Tuning a minibinder against archaeal ribonuclease P protein component 2

The starting design is an 84-residue helical minibinder that lays its first two helices against archaeal ribonuclease P protein component 2. Nothing here has been assayed: structures and binding effects alike are computed predictions.

Target sequence: MKTILPTLKERNRYLVYEVKENGKCTLNEIRQEMKRAMLQFLGEFEYAKANVLILDDFKKNRGIIKVGHKHVDKVKVALMFIKKFIVETKGVSGTLKKARIKFIGG

Starting design: SEKEEKEALNRVTVKLHLGMLEEAKRKGADPKIVKLRSINILKVAMDVAGDNKKERKQVDKAMKAVKAGDFDKVIELLRDFLNQ

Backbone model:
């Protein structure tokens, strides 16, 4: 008998984002605005299930968001609604190591 | 199904962001901002198109219009994309 299929477990994805056209927001304000946008778009229940974590990695206006694989598409969409600055999604990786390569490389 | 939900999400996303793009352009937003937002919308539209050759050609045309700075054409092409 096979064990429960992997689809019953949350898998994480690592979304590399870049902030553009930021006028005057500090890093903390950028992170708070991204959290606000994700919460607003997903709603409190789905946002809690998504296990979103904005990682401390931030360099050259790029950062990394850890999120459950079932919710990554909605997170990408949520970030598009932000008006204070523009968030460009650079890529999504299955491991933090690959995300950090894309985060640095570009 | 999960695939159908993702496609529905993405189509609604294109529709809503097209409205935001139209409003930004009407208000005289910086062309650089309009361009960046258009690129984000078109990445989602390409996911909607998937392997559909007609829709992929529509998105490709819209991307060429973005690169040419013809944002009226981008809006027209996205409206056509959504209405088929």
């Amino acid at each position: 008998m096979k064990t429960i299929l992997p689809t019953l477990k949350e898998r994480n994805r690592y979304l590399v984002y870049e902030v553009k056209e930021n006028g005057k927001c500090t890093l903390n304000e950028i992170r708070q605005e991204m959290k606000r946008a994700m919460l607003q778009f997903l709603g409190e229940f789905e946002y809690a299930k998504a296990n979103v974590l904005i990682l401390d990695d931030f360099k050259k206006n790029r950062g990394i968001i850890k999120v459950g694989h079932k919710h990554v598409d909605k997170v990408k969409v949520a970030l598009m609604f932000i008006k204070k600055f523009i968030v460009e999604t650079k890529g999504v990786s299955g491991t933090l190591k690959k995300a950090r390569i894309k985060f640095i490389g570009g | 199904s999960e695939k159908e939900e993702k496609e529905a999400l993405n189509r609604v996303t294109v529709k809503l962001h097209l409205g935001m793009l139209e409003e930004a352009k009407r208000k005289g937003a910086d062309p650089k901002i309009v361009k960046l937002r258009s690129i984000n919308i078109l990445k989602v539209a390409m996911d909607v198109a998937g392997d559909n050759k007609k829709e992929r050609k529509q998105v490709d045309k819209a991307m060429k219009a973005v690169k040419a700075g013809d944002f009226d054409k981008v809006i027209e092409l996205l409206r056509d994309f959504l209405n088929q």

Binder helix 1 runs across a helical patch of the target made of F41, D73, K74, V77, M80 and F81. Helix 2 reaches the adjoining target loop at I82 and the strand from I86 to E88. Each design below is built on the current lead, the best so far, and every swap is in the binder.

The first swap is H17N in helix 1, where the histidine touches target M80 and F81 and hydrogen bonds to the M80 backbone. Incorporating H17N is predicted to boost affinity greatly, making this the current lead. The asparagine keeps only the contact with M80. Fewer contacts don't explain a gain, though a smaller side chain may let the helix settle more comfortably.

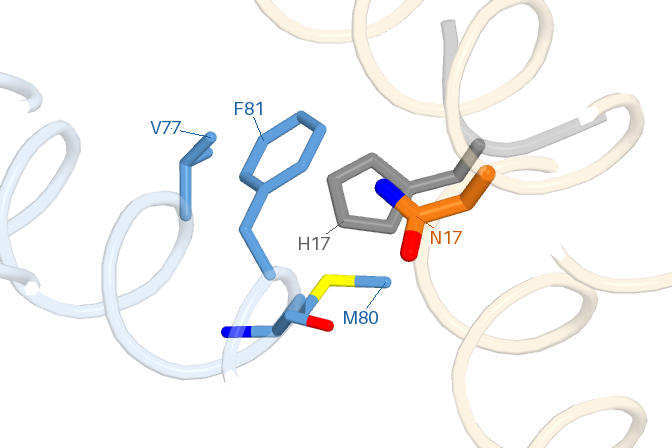
H17N beside target V77, M80 and F81, with the old side chain gray, the new one orange and target residues blue. Here and below, any dashes link polar atoms that lie close in one sampled model; the discussion ignores those that don't recur across predictions.

Next is V74A, at a helix 4 valine with no lasting target contact. Predicted affinity improves over the current lead, and the swap is kept. The alanine is also off the interface, although binder N17 now touches target F81. Any effect is presumably indirect.

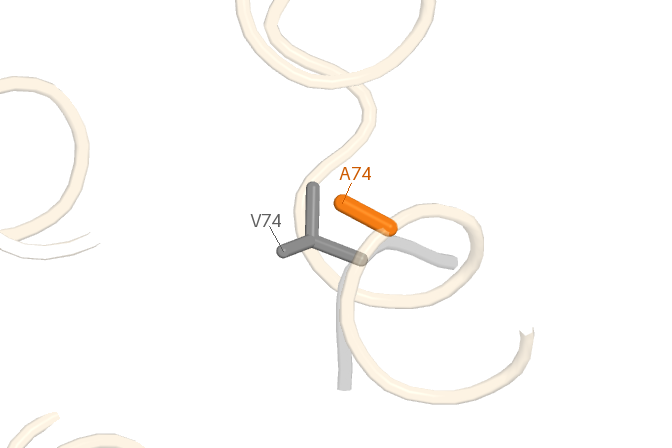
V74A, with no target residue near enough to draw.

R37W replaces a helix 2 arginine that hydrogen bonds to the backbone of target I82 and K83 and rests on I86. The predicted outcome is a large loss of affinity, so R37 stays. The model cannot place this design reliably. Tryptophan probably cannot reproduce the way arginine offers several hydrogen bond donors to a loop's carbonyls.

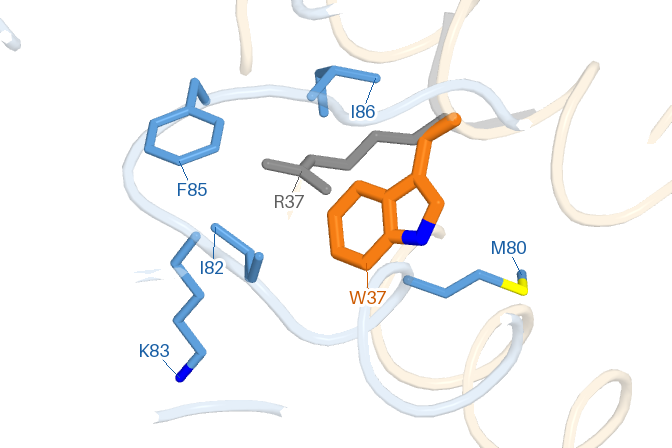
R37W near target I82, K83, F85 and I86.

L9A trims a helix 1 leucine nestled among target F41, D73, K74 and V77. The computed effect on binding is strongly unfavorable, and the swap is dropped. Alanine holds none of those contacts, apparently being too short to reach the patch.

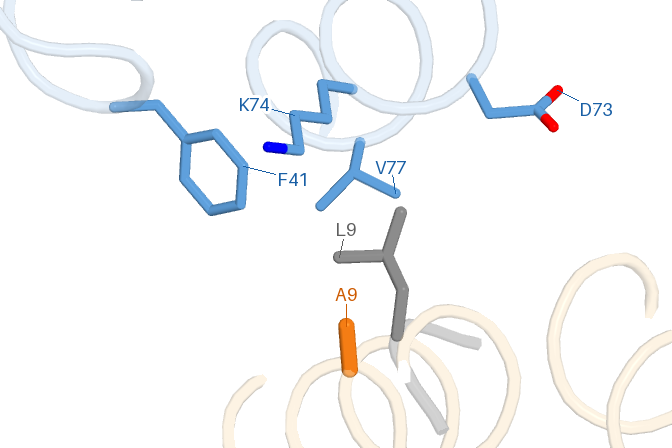
L9A facing target F41, D73, K74 and V77.

R37K puts another positive residue in place of the arginine bonded to target I82 and K83. With R37K, the binder is expected to rank far below the current lead. Lysine still lies against target I86 but makes neither backbone bond, suggesting that the shape of the guanidinium group matters beyond its charge.

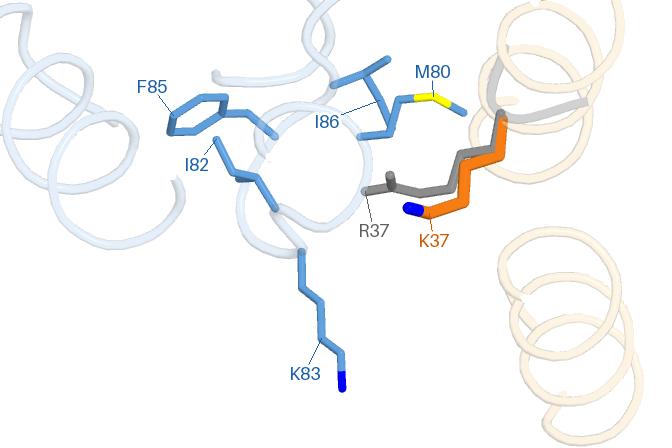
R37K beside target I82, K83 and I86.

The next design pairs K6E with R37Y. Binder K6 forms a salt bridge with target D73, while R37 holds the target loop. Incorporating both is predicted to reduce affinity sharply, and neither is kept. No trustworthy bound arrangement emerges. Losing the arginine could be enough, and glutamate may also repel D73, but the effects can't be separated.

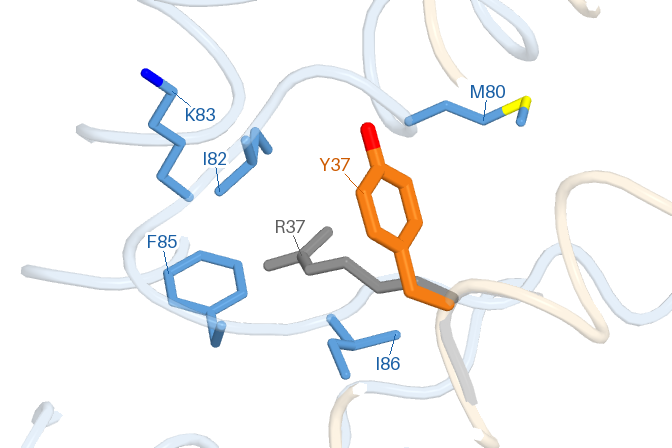
R37Y overlaid on the earlier design's pose, near target I82, K83 and I86.

L9F brings an aromatic ring to where leucine meets target F41, D73, K74 and V77. Modelled affinity falls far below that of the current lead. Phenylalanine keeps the other contacts but misses D73, and binder K6 stops packing against that residue too. The rigid ring probably fits this spot poorly.

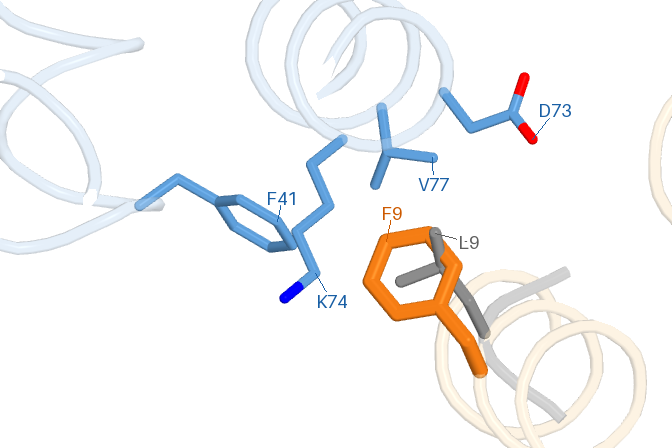
L9F among target F41, D73, K74 and V77.

L9M exchanges the same leucine, on the same patch, for an unbranched hydrophobic chain. The predicted outcome is a gain of affinity, and this becomes the current lead. Methionine preserves all of leucine's contacts, and binder T13 picks up target F81. Flexibility may let it fill the site without the awkwardness of a ring.

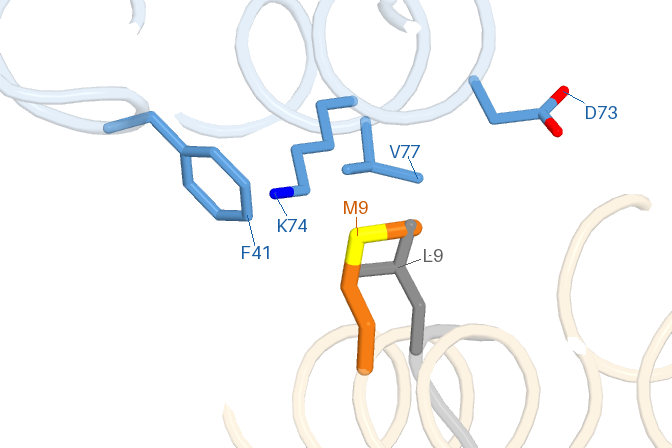
L9M against target F41, D73, K74 and V77.

M9L and A45L come together, restoring leucine at that patch and enlarging a helix 2 alanine that has no stable target contact. The computed verdict on binding is favorable, so both carry forward. L9 touches what methionine did, and L45 stays off the target. Binder E5 gains a salt bridge to target K74, binder V12 reaches target F41, and binder L16 reaches target M80. Meanwhile binder K6 lets go of target D73, and binder T13 of target M80. Only A45L separates this design from the lead before L9M, so it is the likely contributor, perhaps by adjusting how the binder's helices pack.

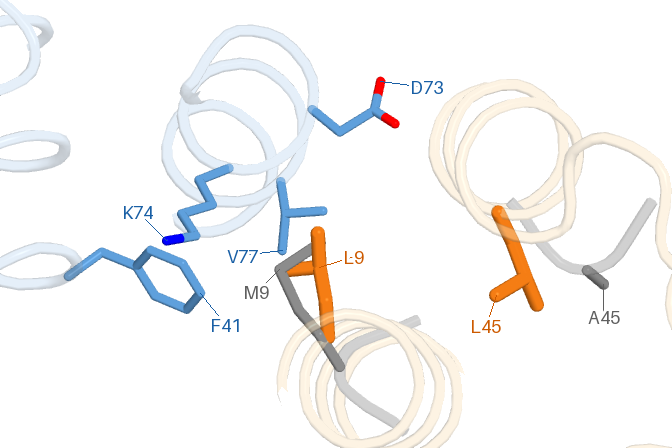
M9L and A45L, with target F41, D73, K74 and V77.

R37V replaces the arginine, which now leans on target K83 and I86 while keeping its backbone bonds. With R37V, the binder is predicted to rank far below the current lead. Its placement on the target is uncertain, but a short nonpolar side chain cannot supply those hydrogen bonds, which plausibly accounts for the loss.

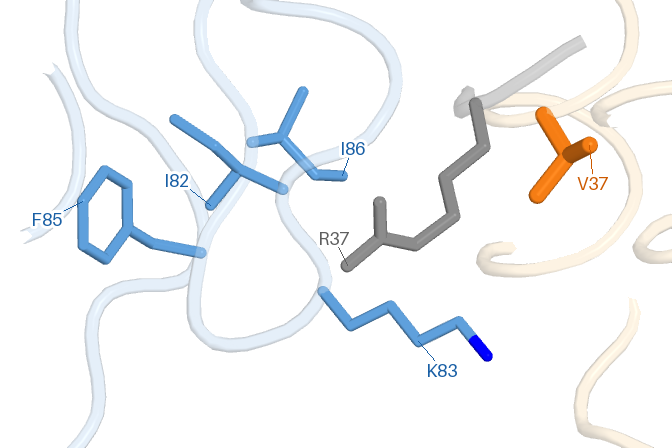
R37V overlaid on the earlier design's pose, near target I82, K83, F85 and I86.

L9R puts a charge where leucine contacts target F41, D73, K74 and V77. Incorporating it is expected to reduce affinity, so leucine stays. Arginine retains all but F41, and binder T13 loses target V77. New contacts from binder E5, V12 and V48 apparently don't compensate. Despite the nearby aspartate, this site seems to prefer a hydrophobic side chain.

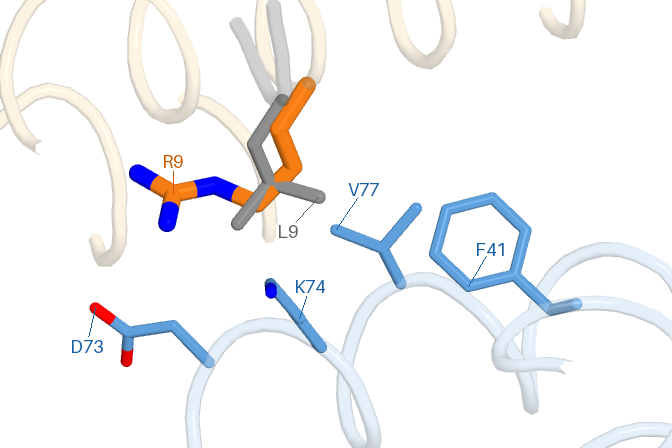
L9R beside target F41, D73, K74 and V77.

L16F and L36F change two leucines, the first touching target M80 and F81, the second target E21 and I86. Predicted affinity is greatly diminished versus the current lead. F16 keeps its partners, while F36 trades target E21 for K20. Binder R37 also shifts a backbone bond from target K83 to M80. The added bulk may disturb the fit at the loop, though neither swap can be blamed alone.

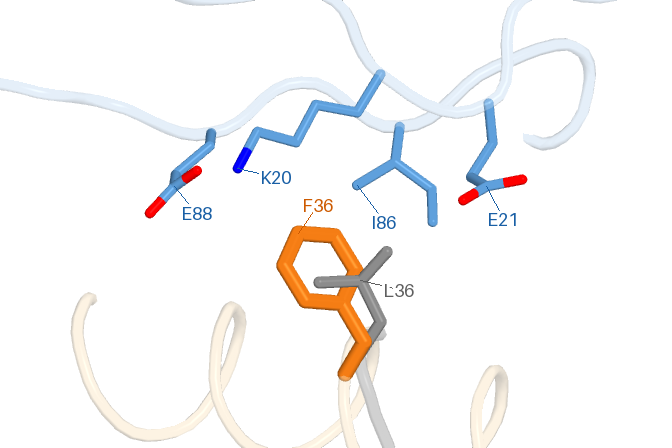
L36F near target K20, E21, I86 and E88.

A74V reverses the earlier helix 4 swap, at an alanine away from the interface. The predicted outcome is essentially no change in affinity, and the current lead keeps A74. Valine makes no lasting target contact either. The contacts don't explain why alanine's earlier advantage fails to show in this background.

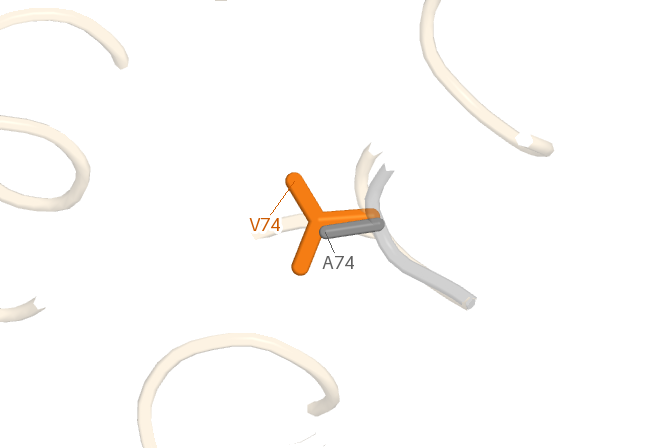
A74V, with no target residue close enough to show.

D47S replaces a helix 2 aspartate that forms a salt bridge with target K76. The computed call on binding is about neutral, so D47 stays. Serine hydrogen bonds to target D73 and K76, and binder V48 also meets D73. One set of polar interactions seems to substitute for another.

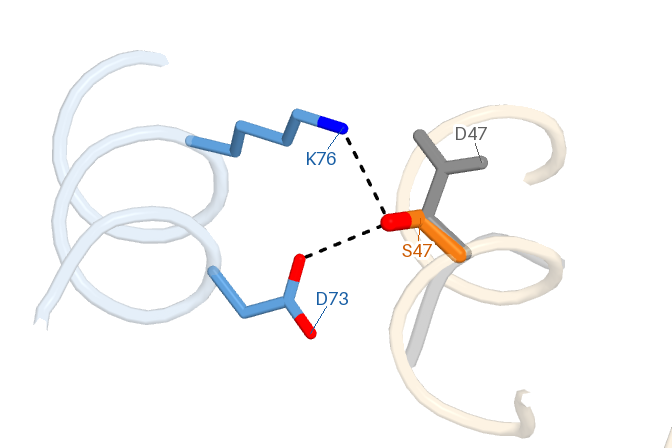
D47S beside target D73 and K76.

L16W enlarges the helix 1 leucine lying on target M80 and F81. With L16W, the binder is predicted to rank below the current lead. Tryptophan keeps both partners, reaches target K83 and hydrogen bonds to the M80 backbone, but binder T13 loses target V77. The large ring may gain its contacts at the expense of the helix's overall fit.

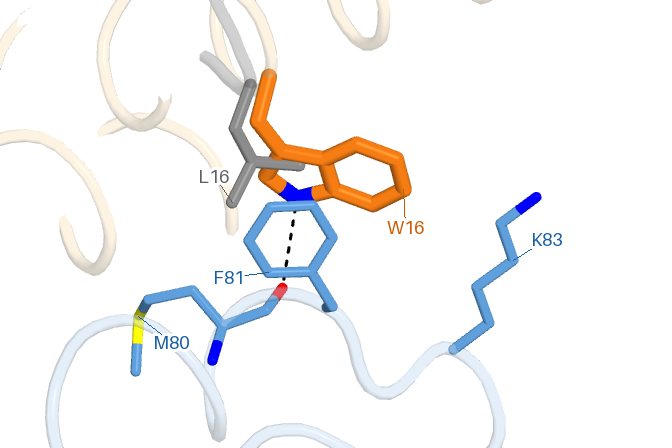
L16W against target M80, F81 and K83.

L16V with R37D shrinks that same leucine and reverses the charge of the arginine on the target loop. Incorporating the pair is predicted to reduce affinity, and both are dropped. V16 still touches target M80 and F81, while D37 contacts only target I86, and binder I33 loses target E21. The missing backbone bonds are a plausible cause, though the swaps aren't isolated and it is unclear why the loss is milder than in the other R37 designs.

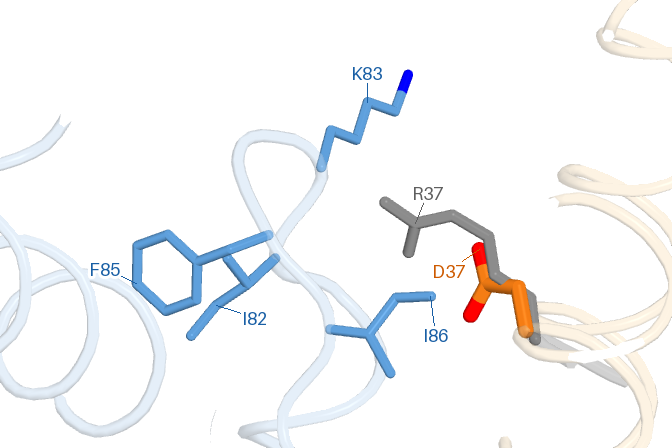
R37D near target I82, K83, F85 and I86.

I41R and V44A both sit in helix 2, where the isoleucine touches target M80 and the valine touches target K76, V77 and M80. Modelled affinity drops steeply versus the current lead. R41 contacts target M80 and F81 and bonds to the backbone of M80 and I82, but A44 keeps only M80. Binder T13 and L16 lose target V77 and M80, respectively. Together the swaps probably give up more in hydrophobic packing than the new bonds return.

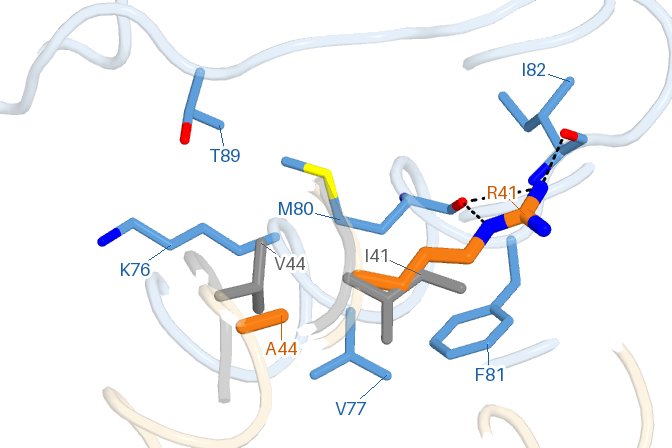
I41R and V44A near target K76, V77, M80, F81 and I82.

The best design overall is the one from the M9L and A45L step. It differs from the start by H17N, A45L and V74A, and is predicted to bind far better, with a confidently modelled interface.

Final design: SEKEEKEALNRVTVKLNLGMLEEAKRKGADPKIVKLRSINILKVLMDVAGDNKKERKQVDKAMKAVKAGDFDKAIELLRDFLNQ

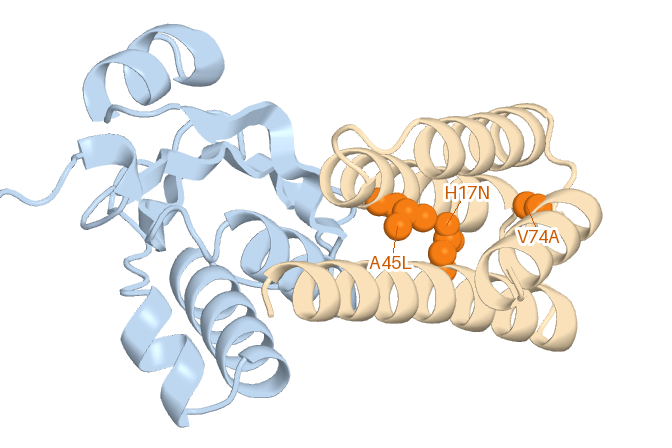
The final complex, with the target pale blue, the binder pale orange and the H17N, A45L and V74A side chains as orange spheres.

For this target, the predictions favor a snug hydrophobic face next to hydrogen bonds with exposed backbone. Binder position 9 wants leucine or methionine against target F41 and V77, while alanine, phenylalanine and arginine all fare worse. Binder position 37 wants arginine for the backbone of target I82 and K83, and even lysine is a poor substitute. Aliphatic side chains at binder L16, I41 and V44 cover target M80, and binder L36 covers target I86, though most of that evidence comes from paired swaps.

Around this core, binder N40 bonds to the backbone of target V87, and binder E5, K43 and D47 pair with target K74, E88 and K76, with serine doing about as well at 47. The predictions also favor asparagine over histidine at binder position 17, and probably leucine at 45. They disfavor adding aromatic bulk at the interface positions tried, or giving up existing packing for extra hydrogen bonds.